The target is endolysin.

Target sequence: MTPSEKCLKLIREFEGCRLEAYKCPAGKLTIGYGWTRPVDGVPIHAGMKITKETAERLLKVGADEYGREVSSALRVSVSQSQFDALVSFAYNFGLPVLSGSTLLRKLNAGDYAGAAAEFPRWNKSKGKPLPGLTRRREAERCLFLS

Starting minibinder sequence: SRTRREEILEMLEDLAEHLGGSPLIVAAARAIRRAPDDDVRRVLRRFVALIRRTYGAQLFYLYFGGLQ

Predicted structure:
């Protein structure tokens, strides 16, 4: 199973696209839709620029990689929309967070409703609810339940 | 006042619930609760490296970025 266009649309909406390299809050050079790895074999560097087409290609590559990791972590069947929501979550937080989450534990125990209820809980920045993250988690929850 | 400690503990306890009762996060909360007021930042810094290795930098920035 691979991420669908619904997953990519969610990531685009909430990640935003930067065509010039910048440092994320972690101090990591970042470009495109949160991409931190080399671009066509070239490590990201200050002043590096990419096209929108390249940013879209990297988004697809990144989403597909998270999709394979999410598939490996799943122990139950999921719909395409449920899979897409999980990939969007993993794109935001990384697989180690998803793998250790109460969300994934409930899902792998067959508690689909309980897993859905976990999405809104992941809405904090610097310890405080952030409206943008709340909207993002709600969109993911709605996709998961669709 | 211990406002800084209380903010850190609230965040760690919330995070432990979301991360399935993570032993690492629980241990961090215990250590912060026990630490002298003037040592809380040093104790947190020790756990931050382990948390980043275990859960990635993204979790750190979302949860701890404002408590430096």
């Amino acid at each position: 199973m691979t991420p669908s266009e619904k997953c990519l649309k969610l990531i685009r909406e909430f990640e935003g696209c930067r065509l010039e390299a910048y440092k994320c809050p972690a101090g990591k050079l970042t470009i495109g839709y949160g991409w931190t790895r080399p671009v066509d074999g070239v490590p990201i560097h200050a002043g590096m620029k990419i096209t929108k087409e390249t940013a879209e290609r990297l988004l697809k590559v990144g989403a597909d990689e998270y999709g394979r990791e999410v598939s490996s972590a799943l122990r139950v069947s999921v719909s395409q929309s449920q899979f897409d929501a999980l990939v969007s979550f993993a794109y935001n937080f990384g697989l180690p967070v998803l793998s250790g989450s109460t969300l994934l534990r409930k899902l792998n125990a067959g508690d689909y409703a309980g897993a859905a209820a976990e999405f809104p809980r992941w809405n904090k920045s610097k310890g405080k609810p952030l409206p943008g993250l709340t909207r993002r988690r709600e969109a993911e929850r709605c996709l998961f339940l669709s | 006042s211990r406002t800084r400690r209380e903010e850190i503990l609230e965040m760690l306890e919330d995070l432990a619930e979301h991360l399935g009762g993570s032993p690492l996060i629980v241990a961090a909360a215990r250590a912060i609760r026990r630490a002298p007021d003037d040592d809380v930042r040093r104790v947190l810094r020790r756990f931050v490296a382990l948390i980043r290795r275990t859960y990635g930098a993204q979790l750190f920035y979302l949860y701890f970025g404002g408590l430096q």

All structures and binding outcomes here are computational predictions, and none has been measured.

The first step is p.Leu19Arg, in helix 1 of the starting binder. Predicted consequence: greatly weakened binding. Leu19 rests against target Trp122, whereas the arginine variant cannot be placed reliably on the target. The likely problem is that a charged group must give up its water to enter a nonpolar site. The starting design remains the parent, the best design so far, on which each swap is made and against which it is judged.

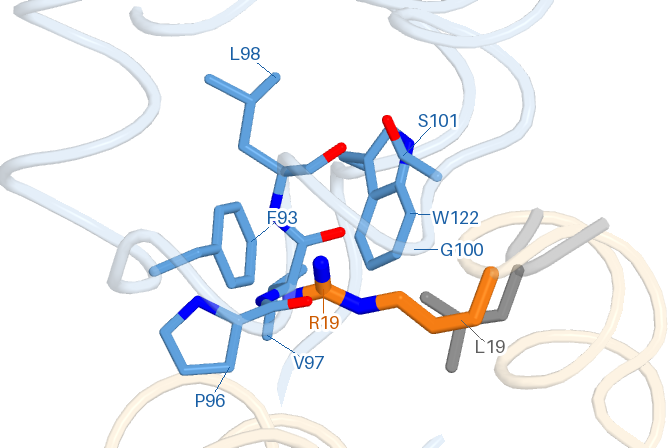
The p.Leu19Arg variant laid onto the parent's pose, with the old side chain in gray, the new one in orange and target residues, including Phe93, Val97 and Trp122, in blue. The close-ups each come from a single predicted structure, whose polar contacts are dashed; the description keeps to bonds found in a majority of the models.

Applied to helix 3, p.Tyr55Gly is predicted to be highly detrimental to binding. The parent's Tyr55 lies against target Val97, and with glycine no dependable complex emerges. Glycine removes the whole side chain and also makes a helix more flexible, so both lost packing and a looser fold may contribute. The swap is dropped.

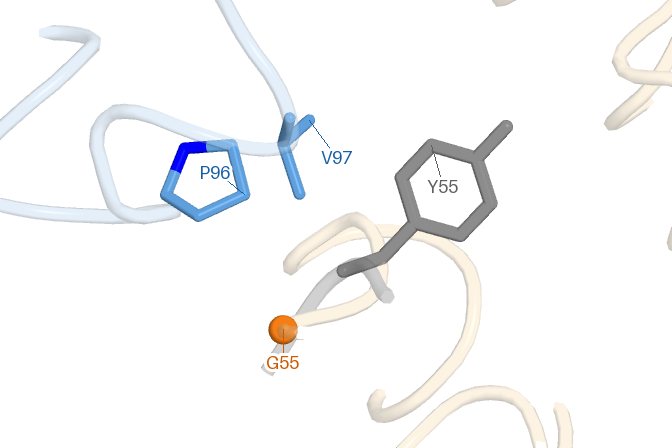
The p.Tyr55Gly variant laid onto the parent's pose, beside target Pro96 and Val97.

The p.Leu59Asp swap in helix 4 sharply reduces predicted affinity. Leu59 also contacts target Val97, and the aspartate variant has no well-defined binding mode. A short, negatively charged side chain is presumably a poor partner for valine, which offers nothing to offset the cost of burying a charge. Leu59 stays.

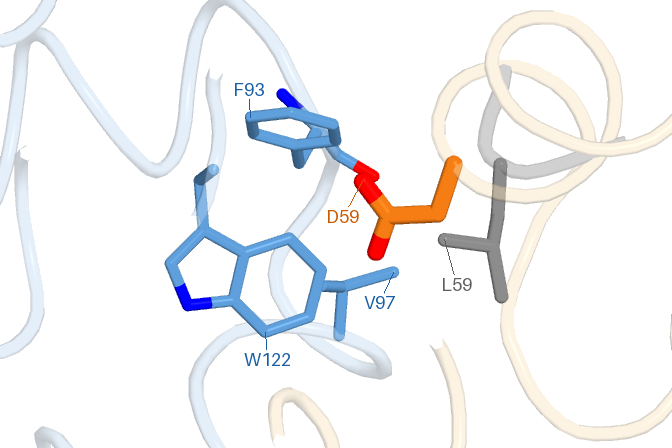
The p.Leu59Asp variant overlaid on the parent's pose, with target Phe93, Val97 and Trp122.

Predicted consequence of p.Arg52Pro in helix 3: much weaker binding. Arg52 only grazes target Ala26, yet the proline variant cannot be positioned with confidence. Such a marginal contact hardly explains the loss. More plausibly, proline, which lacks the backbone NH needed for helical hydrogen bonding, distorts the helix that carries binder Tyr55. The parent is unchanged.

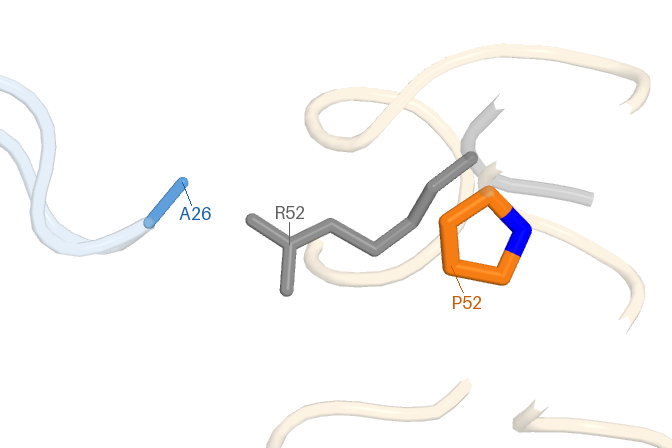
Close-up of p.Arg52Pro near target Ala26.

Applied to the same helix, p.Thr54Ile is predicted to be neutral for binding. Threonine and isoleucine each just brush target Pro96. The position appears to lie at the rim of the interface, where trading a hydroxyl for more hydrocarbon buries little extra surface. The parent keeps Thr54.

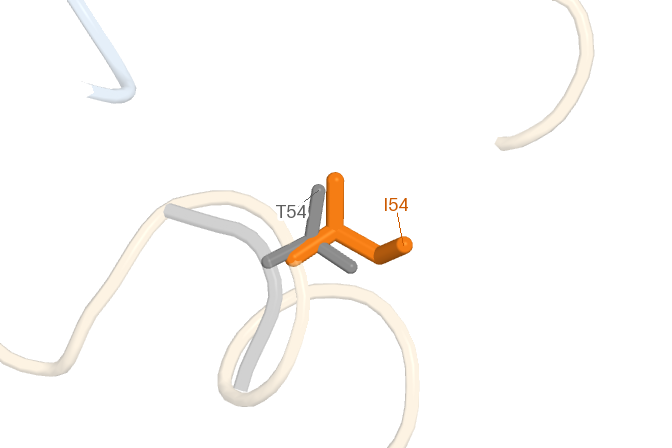
Close-up of p.Thr54Ile, with no target residue near enough to be drawn.

The p.Leu15Arg swap in helix 1 greatly lowers modelled affinity. Leu15 sits against target Trp122, and with arginine there is no trustworthy bound arrangement. Arginine can stack on tryptophan in some settings, but this result, like that at binder position 19, suggests that the space around this indole ring suits compact, nonpolar side chains. Leu15 is retained.

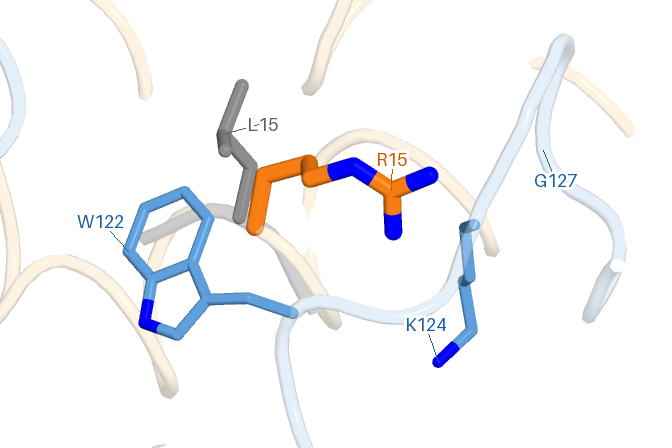
The p.Leu15Arg variant laid onto the parent's pose, with target Trp122, Lys124 and Gly127.

The next step is p.Glu17Gln in helix 1. Expected consequence: preserved binding. Glu17 forms a salt bridge with target Arg121 and hydrogen-bonds through its backbone to target Thr102. Glutamine keeps the backbone bond and loses the salt bridge. Elsewhere, binder Gln58 gains a hydrogen bond to the backbone of target Tyr91, binder Leu62 meets target Asn92, and the backbones of binder Tyr63 and target Lys126 form a hydrogen bond. Either the salt bridge contributes little or these gains offset it. Without a clear advantage, the swap is not carried forward.

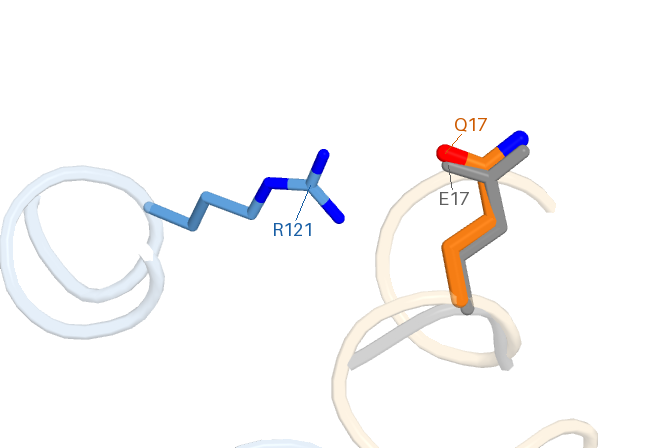
Close-up of p.Glu17Gln beside target Arg121.

Applied to the parent, p.Tyr55Ala is predicted to be very harmful to binding. The helix 3 tyrosine that covers target Val97 shrinks to a methyl group, and the complex becomes uncertain. Since alanine favors helices, flexibility alone is unlikely to explain the earlier glycine result, and the missing tyrosine side chain is the simpler common cause. The swap is set aside.

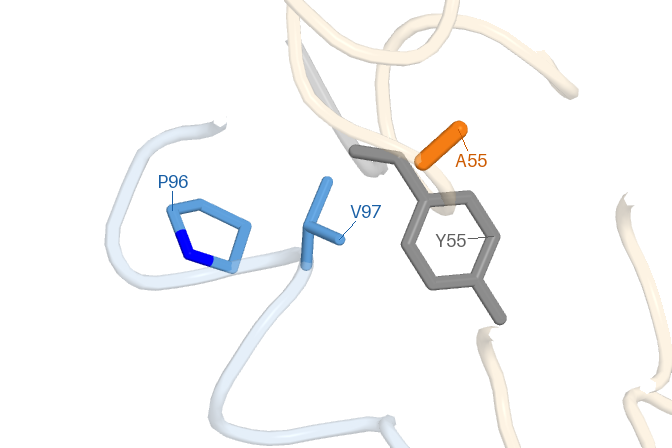
The p.Tyr55Ala variant overlaid on the parent's pose, next to target Pro96 and Val97.

The p.Tyr55Ile swap strongly reduces computed affinity. Isoleucine is sizeable and hydrophobic, yet it yields no reliable complex in which to take over the contact with target Val97. Together with glycine and alanine, it suggests that the site needs something particular to tyrosine, such as its reach, flat ring or hydroxyl. These swaps do not separate those features. Tyr55 stays.

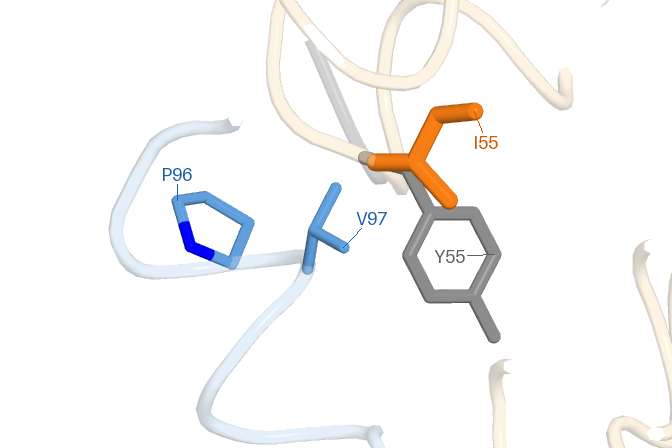
The p.Tyr55Ile variant laid onto the parent's pose, with target Pro96 and Val97.

Modelled consequence of p.Tyr61Ser in helix 4: severely weakened binding. Tyr61 leans on Pro25 and Ala26 in a target loop, while the serine variant finds no convincing placement. Aromatic rings often pack well against proline, and serine retains a hydroxyl but none of that bulk, which may account for the loss. The parent stands.

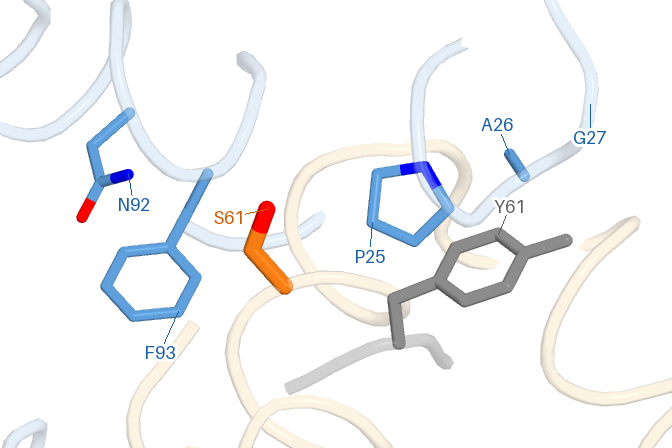
The p.Tyr61Ser variant overlaid on the parent's pose, near target Pro25, Ala26, Asn92 and Phe93.

Applied to helix 1, p.His18Asn is predicted to be highly beneficial for binding. His18 uses its backbone to hydrogen-bond with target Thr102, bonds to both the backbone and side chain of target Arg121, and nestles against Arg121 and Trp122. Asn18 keeps all of these interactions, and binder Asp14, a helical turn away, gains a salt bridge with Arg121. The smaller amide may fit this polar site better and let the arginine reach Asp14, although the unchanged contacts at position 18 do not themselves explain so large a gain. This variant becomes the parent.

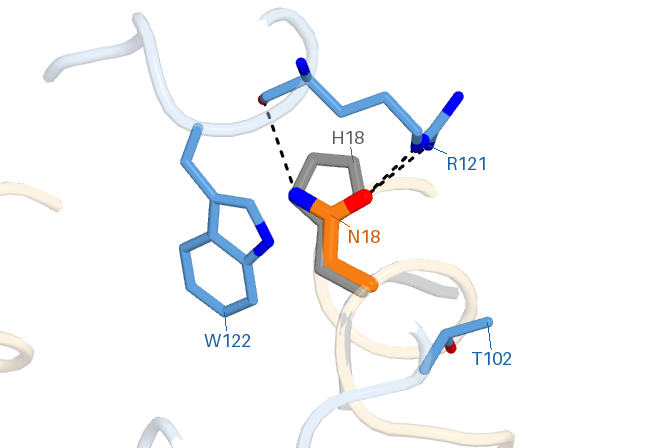
Close-up of p.His18Asn with target Thr102, Arg121 and Trp122.

The p.Gly20Asp swap, in the loop after helix 1, enhances predicted affinity. In the current parent, Gly20 offers only backbone hydrogen bonds, to target Thr102 and Arg105. Aspartate keeps the bond to Thr102, packs against both residues and engages Arg105 through a salt bridge in place of the backbone bond. A negative side chain beside a positive target residue probably supplies the benefit, helped by the added packing. Asp20 joins Asn18 in the new parent.

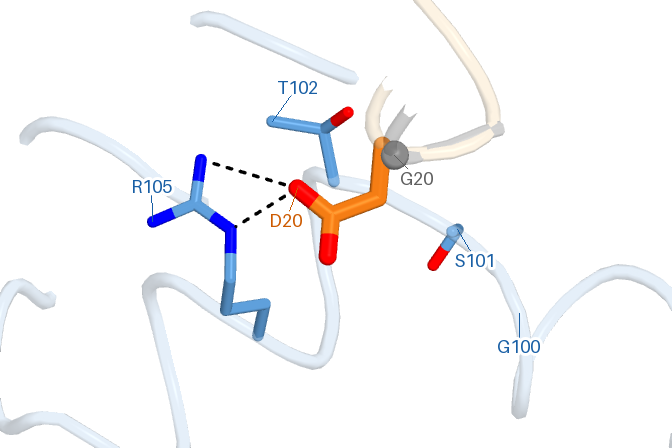
Close-up of p.Gly20Asp with target Gly100, Ser101, Thr102 and Arg105.

Computed consequence of p.Asp38Glu in a binder loop: essentially unchanged binding. Neither residue makes a lasting contact with the target. The swap keeps the charge and adds one methylene group away from the interface, so there seems little for it to alter. Asp38 remains.

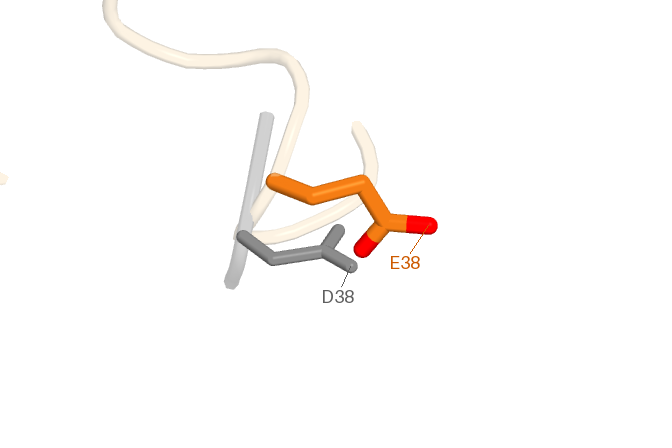
Close-up of p.Asp38Glu, with no target residue close enough to show.

Applied to helix 1, p.Met11Ile is predicted to improve binding. In the parent, Met11 lies against Lys126 and Gly127 of a target loop, while Ile11 touches only Lys126. The contacts therefore do not explain the gain. One possibility is that the shorter, branched isoleucine gives up less freedom on binding than flexible methionine does. The swap is kept, and the parent now carries Ile11, Asn18 and Asp20.

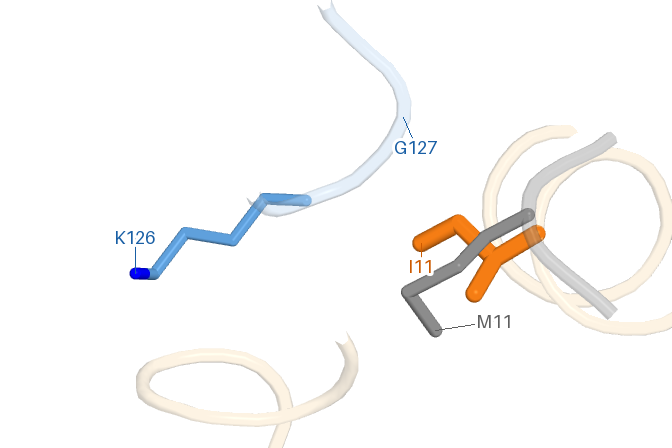
Close-up of p.Met11Ile beside target Lys126 and Gly127.

The p.Leu19Phe swap in helix 1 reduces expected affinity. Phenylalanine keeps leucine's contact with target Trp122 and also reaches target Val97 and Gly100. New packing appears between binder Glu17 and target Arg121, and between binder Tyr63 and target Lys124. However, binder Leu59 loses its contact with Val97, and binder Gly65 loses its backbone hydrogen bond to target Lys126. The larger ring seems to gain surface by displacing other useful interactions. With the arginine result, this suggests that size matters here as well as nonpolar character. Leu19 stays.

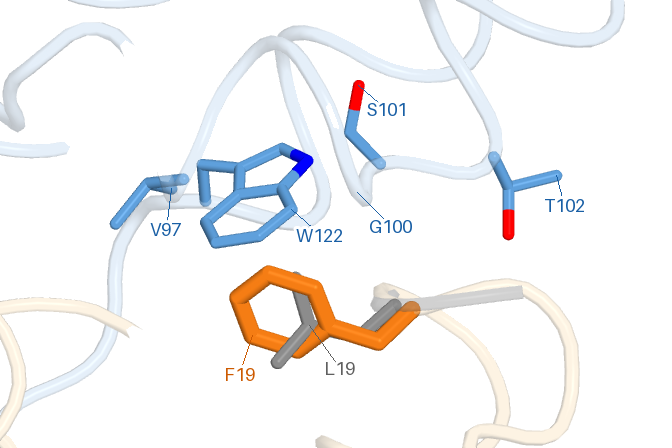
Close-up of p.Leu19Phe among target residues including Val97, Gly100 and Trp122.

The next step is p.Leu50Arg in helix 3. Predicted consequence: binding stays about the same. Neither side chain engages the target consistently. Arginine is probably tolerated here, unlike at binder positions 15 and 19, because its charge stays out of the interface. The parent keeps Leu50.

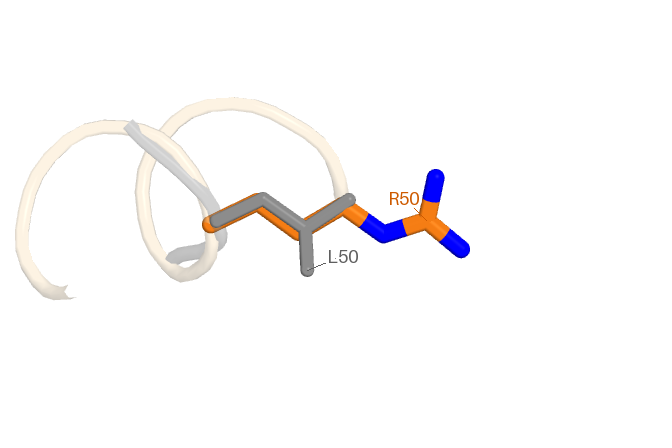
Close-up of p.Leu50Arg, with no target residue within drawing range.

Applied to helix 4, p.Tyr61Phe is predicted to be neutral for binding. Tyrosine's packing against target Pro25 and Ala26 gives way to glancing contacts with target Ala26 and Lys126. Set beside the large loss with serine, this suggests that the ring's bulk matters, while the hydroxyl and the exact fit against Pro25 are less important. Tyr61 is retained.

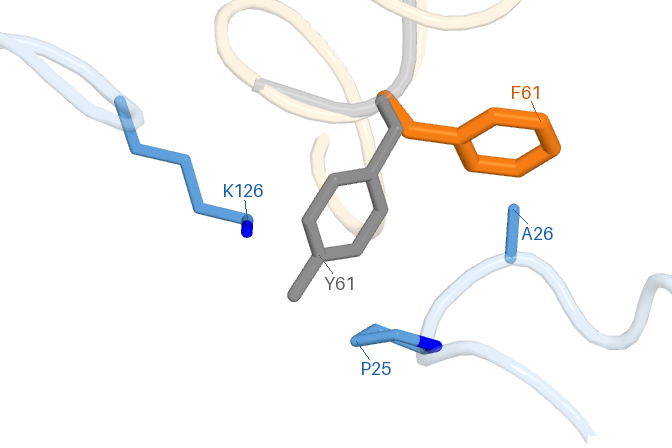
Close-up of p.Tyr61Phe with target Pro25, Ala26 and Lys126.

The p.Glu17Pro swap in helix 1 greatly reduces predicted affinity. The backbone hydrogen bond to target Thr102 survives, but the salt bridge to target Arg121 goes. Binder Asp14 also loses its salt bridge to Arg121, and binder Gly65 its backbone bond to target Lys126. Glutamine removes the same charge at no evident cost in an earlier parent, so the likelier cause is that proline distorts the helix that positions Asp14 and Asn18. The swap is dropped.

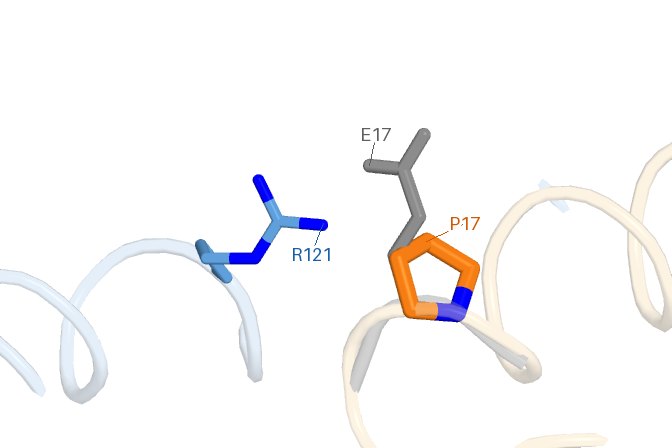
Close-up of p.Glu17Pro beside target Arg121.

The best design of the series combines p.Met11Ile, p.His18Asn and p.Gly20Asp. It ranks far above the starting design in predicted binding, and its interface is modelled with confidence.

Final sequence: SRTRREEILEILEDLAENLDGSPLIVAAARAIRRAPDDDVRRVLRRFVALIRRTYGAQLFYLYFGGLQ

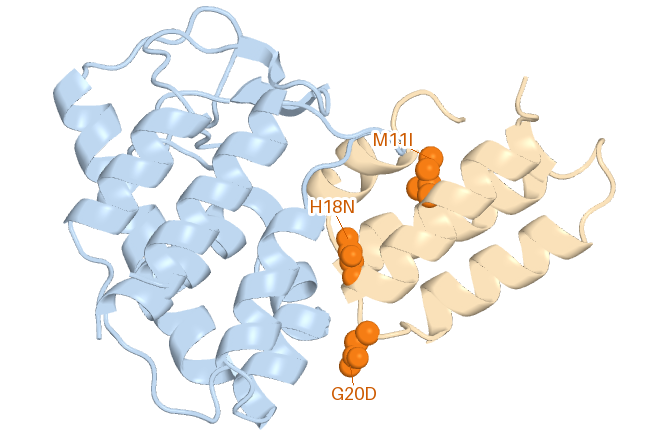
The whole final complex, with the target in pale blue, the binder in pale orange and the changed side chains Ile11, Asn18 and Asp20 as orange spheres.

Against this endolysin, the predictions favor a closely fitted nonpolar center. Binder Leu19 and Leu59 cover target Trp122, binder Tyr55 and Leu59 cover target Val97, and binder Gln58 and Leu62 lie against target Phe93. Among the residues tried, leucine is preferred at binder positions 19 and 59, and also at 15, which meets Trp122 in the starting design. Position 55 favors tyrosine, and position 61 an aromatic ring, either tyrosine or phenylalanine.

Around that center, the predictions favor short polar and acidic side chains facing the target's basic residues. Binder Asn18 hydrogen-bonds with target Thr102 and Arg121, binder Asp14 pairs with target Arg121 and Lys124, and binder Asp20 pairs with target Arg105. Isoleucine is preferred over methionine at binder position 11, against target Lys126, which the backbones of binder Leu62 and Gly65 also hold.

The changes predicted to harm binding are charge at binder positions 15, 19 or 59, a bulkier ring at 19, small or aliphatic replacements for Tyr55, loss of the ring at 61, and proline at helical positions 17 or 52. The swaps tried at positions 38, 50 and 54, which have little or no contact with the target, are tolerated but bring no predicted gain.